The starting design is a 112-residue nanobody set against HypA, a bacterial hydrogenase maturation factor. Its CDR2 region lies across a target helix and the strand beside it.

Target sequence: MHELSIVCSIVELAAEAAEGRSVRRVTIEIGALSGVEPQALAFCFPEVARGTSLENATLDIREVDAKARCDVCGTEFPTPDILSACPCGSRQFQRLRGEELNIKSIEVEEAA

Starting nanobody: EVQLVESGGGLVQAGGSLRLSCVASGITISNHRLAWYRQPPGNERDWVATIVLEVTVYADSVKGRFTVSRDNAKNTLYLQMNSLEPEDTATYYCWDKDNNIWGQGTLVTVSS

Folding the sequences together gives this model.
């Protein structure tokens, strides 16, 4: 139930950021290498959001492809799994993206 | 005694990178709500980023450039700062929201 704890954290952070206002939409980014299953988060979200300012919110999940930059040749290349290497053959690289698990945006209902 | 100690600040050219560390002692921070704040010279503290469990949220001014992470084995919170701009010049503080404890700060200066 790792995803359940993650959804609890998302709801907590979003509710705090909303400052008592009802949340319309929460957009999160999930990297391909995060180890988090988007469908499991979406499944858990309604129950965790019940009774909070996110109860009627849409959870929008943006999946982020994994990419790195080679330390040898400087090429940016996709890294869909841990076995990926630069087209030049090097495994010496810096991670650019793919490990995200972050709230990208929170849309709130402005006062009626 | 509960204590947060930041380090890793310094002088860096625009476009450069730094990684800040915040080492906790007297507590285990793995379950804590933690944040980075910064105080530009002559200004108030500004929120930078928050992490709860694995979920992060960033101020708009740093999205895509800064990354928060934690290493539970080292009881340490990190802030990776890439593509630094002179406007990022500030004293950076870590904050444990659950204990309401601040670190002493580490100065980051970004020159043109």
């Amino acid at each position: 139930m790792h995803e359940l704890s993650i959804v609890c954290s998302i709801v907590e952070l979003a509710a705090e950021a909303a400052e008592g206002r009802s949340v319309r939409r929460v957009t999160i980014e999930i990297g391909a290498l995060s180890g988090v299953e988007p469908q499991a988060l979406a499944f858990c979200f309604p129950e965790v959001a019940r009774g909070t300012s996110l109860e009627n919110a849409t959870l929008d999940i943006r999946e982020v492809d994994a990419k790195a930059r080679c330390d040898v040749c400087g090429t940016e290349f996709p890294t869909p799994d841990i076995l990926s290497a630069c087209p030049c053959g090097s495994r010496q690289f810096q991670r650019l993206r793919g490990e995200e698990l972050n709230i990208k945006s929170i849309e709130v209902e402005e006062a009626a | 005694e509960v204590q947060l100690v930041e380090s890793g600040g310094g002088l860096v050219q625009a476009g450069g990178s730094l990684r800040l560390s915040c080492v906790a002692s007297g507590i285990t921070i793995s379950n804590h709500r933690l944040a980075w704040y910064r105080q530009p010279p002559g200004n108030e503290r500004d929120w930078v980023a928050t992490i709860v469990l694995e979920v992060t949220v960033y101020a708009d001014s740093v999205k895509g450039r800064f990354t928060v992470s934690r290493d539970n084995a080292k009881n340490t919170l990190y802030l990776q700062m890439n593509s630094l701009e002179p406007e990022d010049t500030a004293t950076y503080y870590c904050w444990d929201k659950d204990n309401n404890i601040w670190g002493q700060g580490t100065l980051v200066t970004v020159s043109s």

Numbering runs sequentially along each chain, with no antibody scheme. The binder's V55 nestles among hydrophobic target side chains, while its T56 pairs backbone to backbone with the target strand at L101 and I103. The binder's R33 (CDR1) and K97 (CDR3) reach for glutamates on the helix.

All structures and outcomes here are computed predictions, untested by experiment. Each mutant is built from the running best, initially this design, and compared with it.

## Mutant 1: E54D and V55D

Binder E54 hydrogen-bonds to target H2, and V55 touches target I6, S9, I10, L13, L101 and I103. Do E54D and V55D make this a weaker binder?

Prediction: Yes, a far weaker one.

The mutant cannot be placed reliably. Burying aspartate's charge in a hydrophobic patch is a likely cost, though the two replacements are not separated.

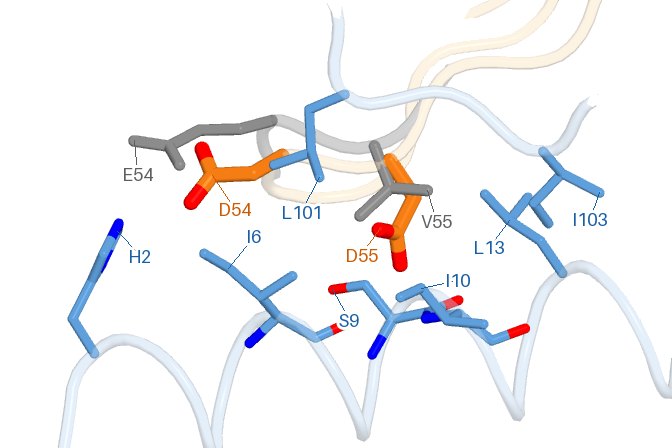
E54D and V55D overlaid on the earlier pose near target H2, I6, L13 and L101, with old side chains gray, new ones orange and target residues blue. The close-ups each come from a single predicted structure, whose polar contacts are dashed; the description keeps to bonds found in a majority of the models.

## Mutant 2: E54R

Arginine reverses the charge of the side chain that bonds to target H2. Could E54R cost the binder some of its grip?

Prediction: Yes, the grip loosens sharply.

No trustworthy pose emerges, so contacts cannot explain why arginine fares badly in this background.

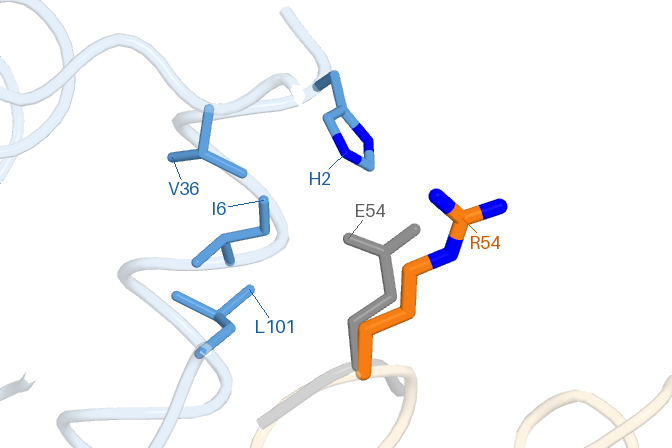
E54R overlaid on the earlier pose, beside target H2, I6, V36 and L101.

## Mutant 3: R33H and K97R

Binder R33 forms salt bridges with target E12 and E16, and binder K97 shares E16. Would R33H with K97R leave binding unaffected?

Prediction: Yes, essentially unaffected.

The histidine hydrogen-bonds to E12, and the new arginine bridges both glutamates, perhaps taking over the old one's role. Neither replacement is kept.

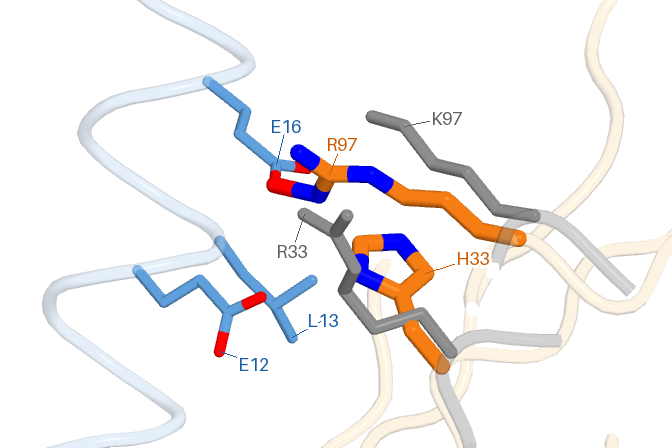
R33H and K97R with target E12, L13 and E16.

## Mutant 4: E54S and V55Y

E54S shortens the partner of target H2, while V55Y enlarges the valine lodged between helix and strand. What affinity change is expected?

Prediction: A large decrease.

The binding mode becomes uncertain. Tyrosine may be too bulky for the valine's niche, although serine could contribute too.

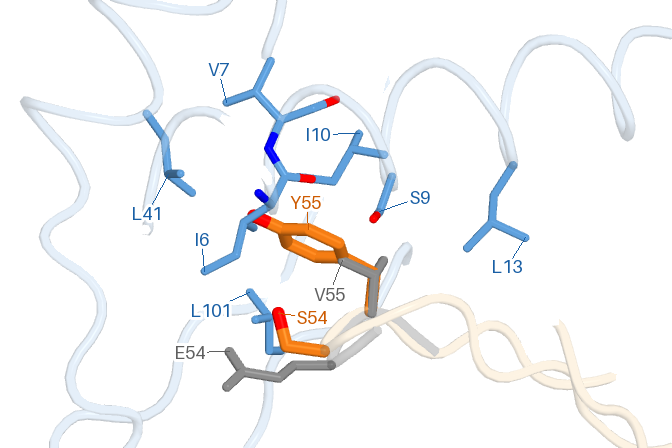
E54S and V55Y overlaid on the earlier pose, among target I6, I10, L13, L41 and L101.

## Mutant 5: R33T

Short, neutral threonine replaces the arginine that pairs with target E12 and E16. Does R33T weaken the binder?

Prediction: Yes, it is weaker.

There is no dependable pose to inspect. Plausibly, nothing in this design compensates for the lost salt bridges.

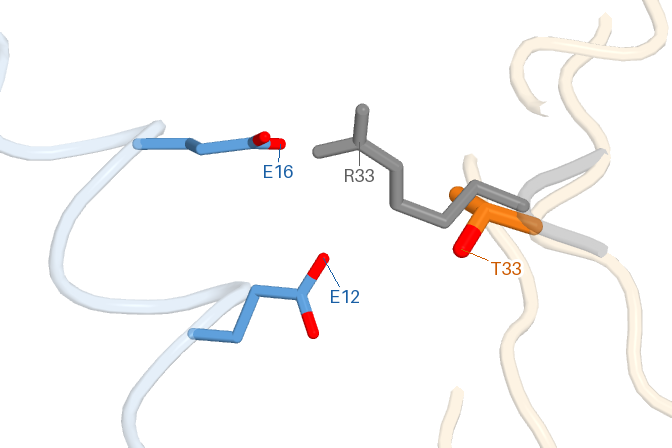
R33T beside target E12 and E16.

## Mutant 6: R33N and E54M

These replacements remove two binder charges, one facing target E12 and E16, the other target H2. Could R33N with E54M loosen the grip?

Prediction: Yes, it loosens.

Placement is again unreliable. Uncompensated salt bridge loss would fit, but methionine's share is unknown.

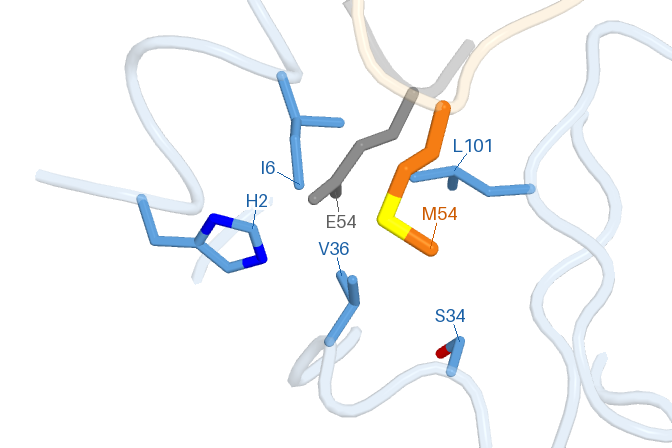
E54M with target H2, I6, S34, V36 and L101.

## Mutant 7: E54I

A branched hydrocarbon replaces the glutamate bonded to target H2. Is it true that E54I leaves binding unaffected?

Prediction: No, binding rises.

I54 rests against target I6 and L101 and makes a backbone hydrogen bond with L101. Binder T56 and Y58 gain contacts with target N102, although V55 loses target I6. Hydrophobic contact and better strand pairing probably explain the gain. This becomes the running best.

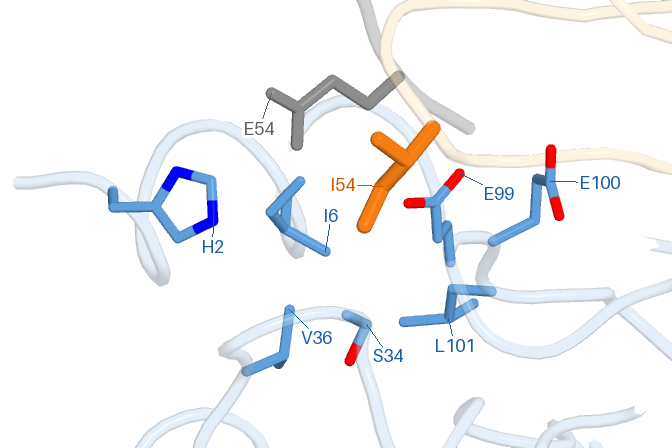
E54I among target H2, I6, V36 and L101.

## Mutant 8: R33E and I54T

Binder R33 pairs with target E12 and E16, and I54 leans on target I6 and L101. What is the expected affinity change for R33E with I54T?

Prediction: A steep decrease.

No convincing pose remains. The target's glutamates probably repel the new one, and threonine offers less hydrophobic surface, so either could matter.

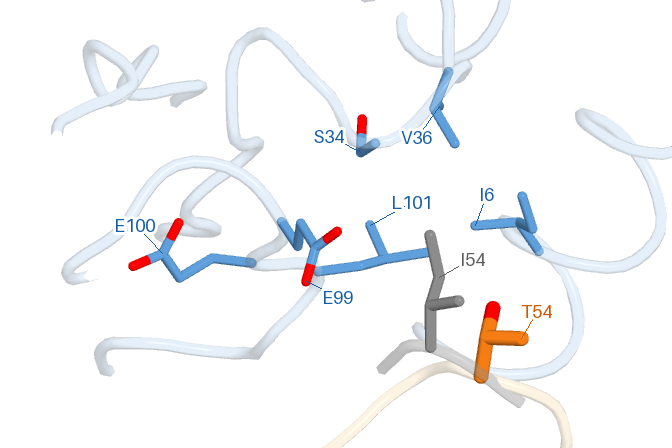
I54T near target I6, S34, V36 and L101.

## Mutant 9: V52L and V55I

Both binder valines touch target S9 and L13, with V55 also reaching target I10, L101 and I103. Do V52L and V55I make a weaker binder?

Prediction: Yes, much weaker.

Each adds just one carbon, yet the pose becomes doubtful. Crowding at the more enclosed position 55 is a reasonable guess.

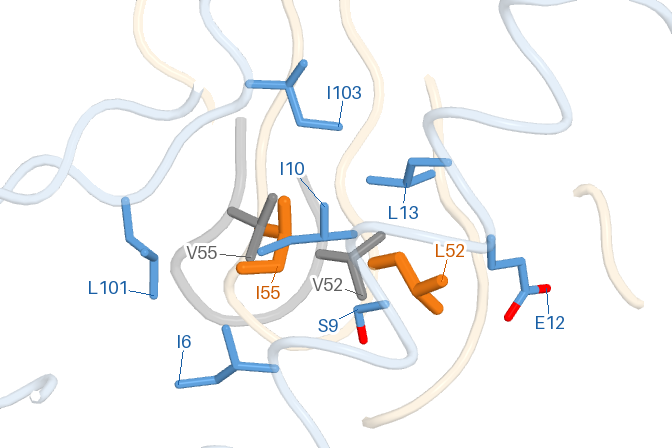
V52L and V55I with target S9, I10, L13, L101 and I103.

## Mutant 10: V52L and V57M

Binder V52 meets target S9 and L13, while V57 meets target L13 and I103. Could V52L with V57M cost some grip?

Prediction: No, the grip tightens.

Both positions keep their partners, M57 adds target A17, and binder R33 now touches L13. Long, flexible methionine may fill space that valine cannot reach. Both replacements join E54I in the running best.

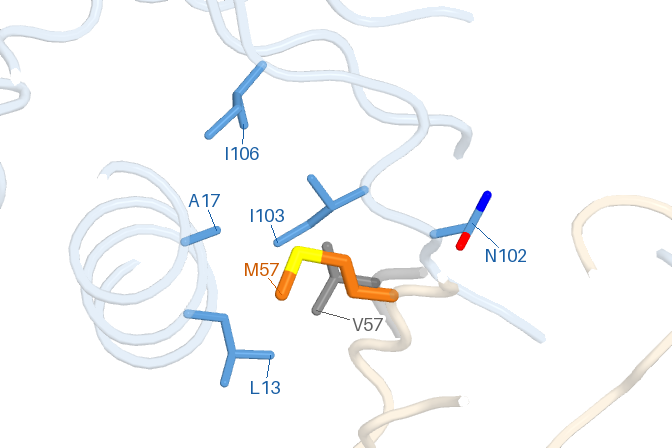
V57M beside target L13, A17 and I103.

## Mutant 11: T50P and M57L

Binder T50 sits against target L13, and M57 spans target L13, A17 and I103. Would T50P with M57L leave binding as it is?

Prediction: No, binding drops a long way.

P50 retains L13, and L57 trades target A17 for I106. Binder R33 loses L13, and T56 loses its side-chain hydrogen bonds to target L101 and N102. Proline may distort the binder's strand, or leucine may fit less well.

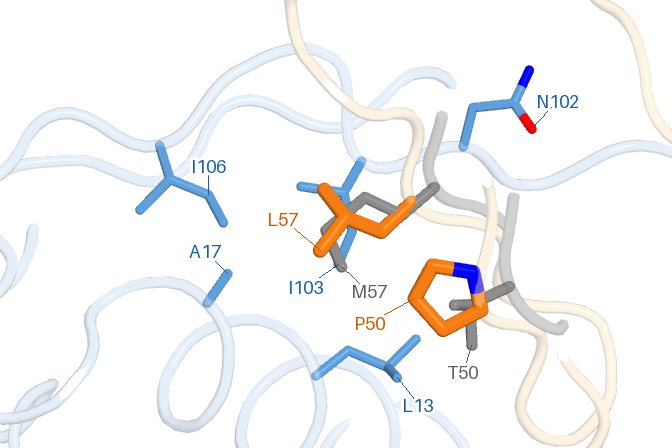
T50P and M57L with target L13, A17, I103 and I106.

## Mutant 12: T50Y and L53N

Binder T50 contacts target L13, and L53 covers target S5. How is affinity expected to change with T50Y and L53N?

Prediction: It decreases.

Y50 keeps L13 and hydrogen-bonds to target E16, but N53 only grazes the helix and binder M57 loses L13. The new bond seemingly cannot repay the lost packing.

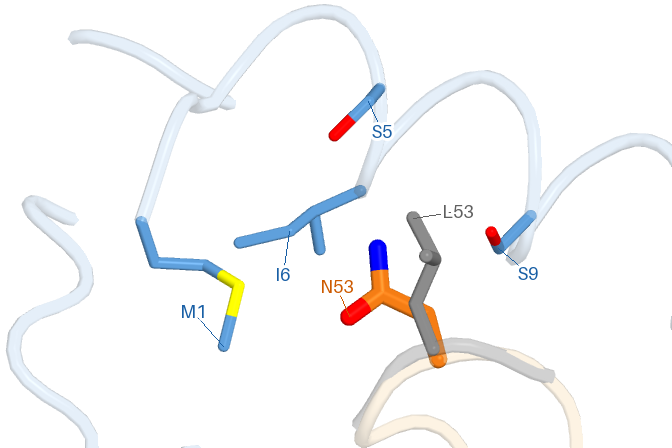
L53N near target M1, S5, I6 and S9.

## Mutant 13: L52V and I54R

Binder L52 lies on target S9 and L13, and I54 on target I6 and L101. Do L52V and I54R weaken the binder?

Prediction: Not weaker, just about equivalent.

V52 keeps the same partners. R54 touches L101 and hydrogen-bonds to the backbone of target S34, perhaps offsetting the lost I6 contact and hydrogen bonds to the strand. Given mutant 2, arginine's effect appears to depend on its surroundings. The running best stands.

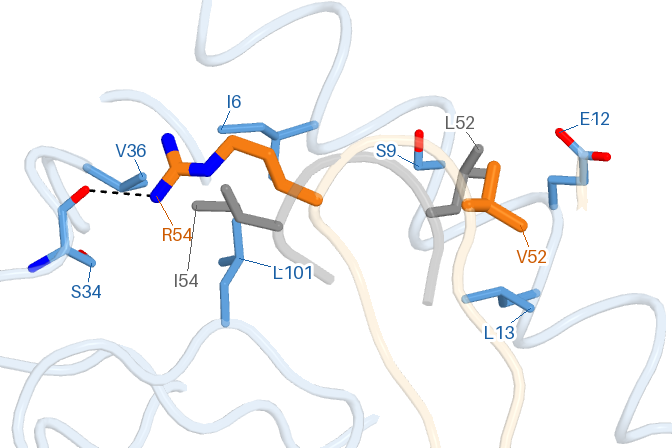
L52V and I54R with target S9, L13, S34 and L101.

## Mutant 14: T56N and K97N

Binder T56 hydrogen-bonds along target L101, N102 and I103, while K97 pairs with target E16. Could T56N and K97N cost the binder grip?

Prediction: Yes, a great deal.

The mutant finds no credible pose. Disturbed strand pairing, the missing salt bridge or both could be responsible.

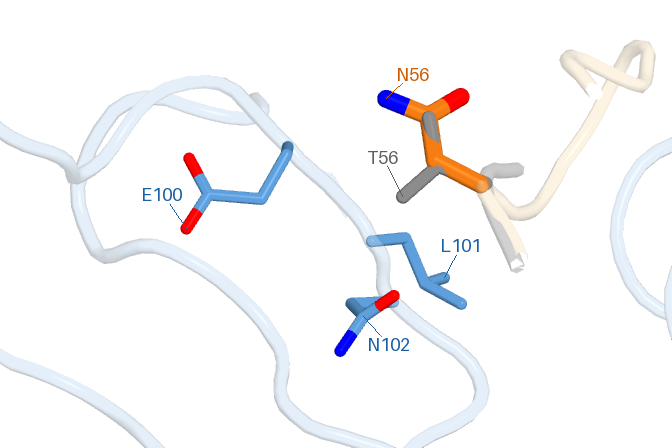
T56N overlaid on the earlier pose, alongside target E100, L101 and N102.

## Mutant 15: L52V

Here only the leucine touching target S9 and L13 returns to valine. Is binding unaffected by L52V?

Prediction: Yes, essentially.

Valine reaches the same residues, though binder R33 loses L13. This suggests that V57M supplies most of mutant 10's gain. The running best keeps L52.

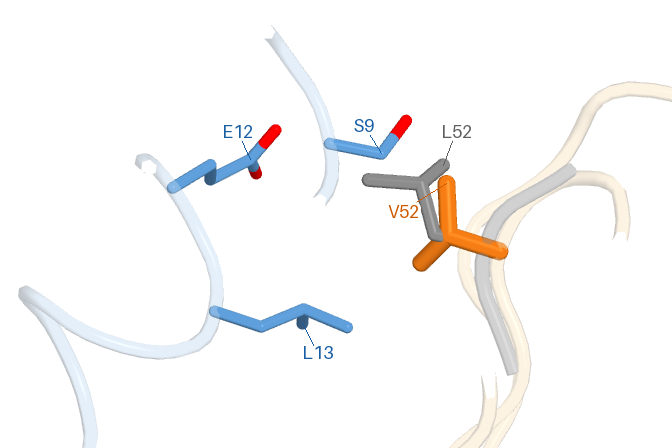
L52V beside target S9, E12 and L13.

## Mutant 16: R33N and I54R

Binder R33 bridges target E12 and E16 and touches L13, while I54 contacts target I6 and L101. What affinity change is expected from R33N with I54R?

Prediction: An increase.

N33 hydrogen-bonds to E16, and R54 again engages target S34 and L101. Binder L52 and K97 settle against E12 and E16, respectively. On the other hand, binder T56 and Y58 lose some strand contacts, and binder D98 approaches the like-charged E12.

These mixed contacts do not clearly explain the gain. I54R looks neutral when mutants 13 and 15 are compared, hinting at N33 or the combination. Both replacements are kept.

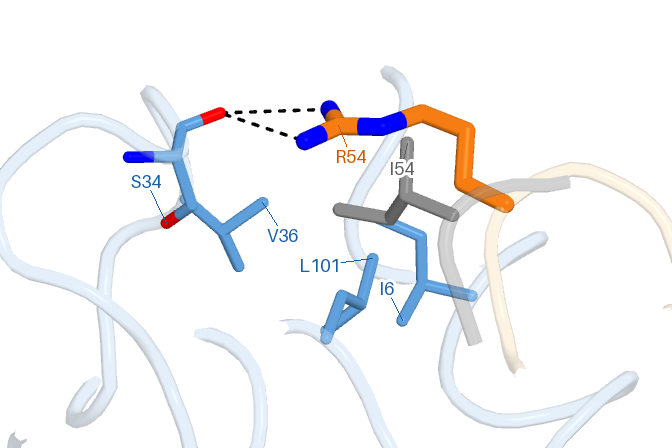
I54R with target I6, S34, V36 and L101.

## What HypA wants from a binder

Mutant 16 is the overall best. It carries R33N, V52L, E54R and V57M, and is predicted to bind far better than the start.

Final nanobody: EVQLVESGGGLVQAGGSLRLSCVASGITISNHNLAWYRQPPGNERDWVATILLRVTMYADSVKGRFTVSRDNAKNTLYLQMNSLEPEDTATYYCWDKDNNIWGQGTLVTVSS

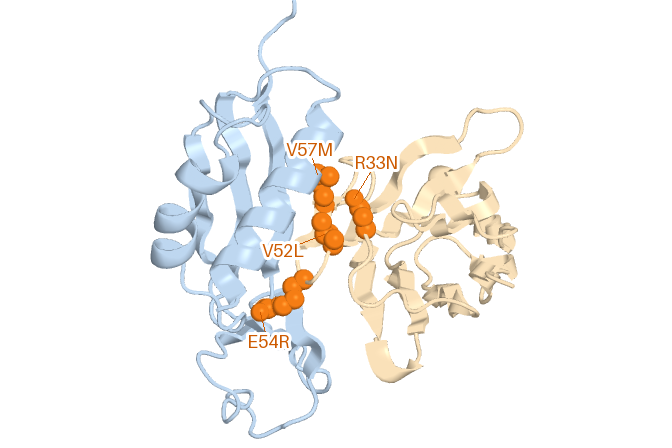
The final complex, with the target pale blue, the binder pale orange and side chains that differ from the start as orange spheres.

The predictions favor a hydrophobic CDR2 surface over target I10, L13, L101 and I103, backed by strand pairing through binder T56. On the binder, that means compact valine at 55, far-reaching methionine at 57, and valine or leucine at 52. T50, L53, V55 and T56 are safest left alone: every mutant altering them fares worse, although none is changed singly.

The edges depend on context. Binder position 54 can use isoleucine against target L101, or arginine reaching target S34 in designs that carry M57. Facing target E12 and E16, the favored designs have a hydrogen-bond donor at binder position 33 and a positive residue at 97, though shortening R33 pays off only in some company.

The predictions argue against acids facing those glutamates, charge or extra bulk at 55, and proline at 50. They also favor giving rejected replacements another look as the design changes, since both N33 and R54 first appear in losing mutants.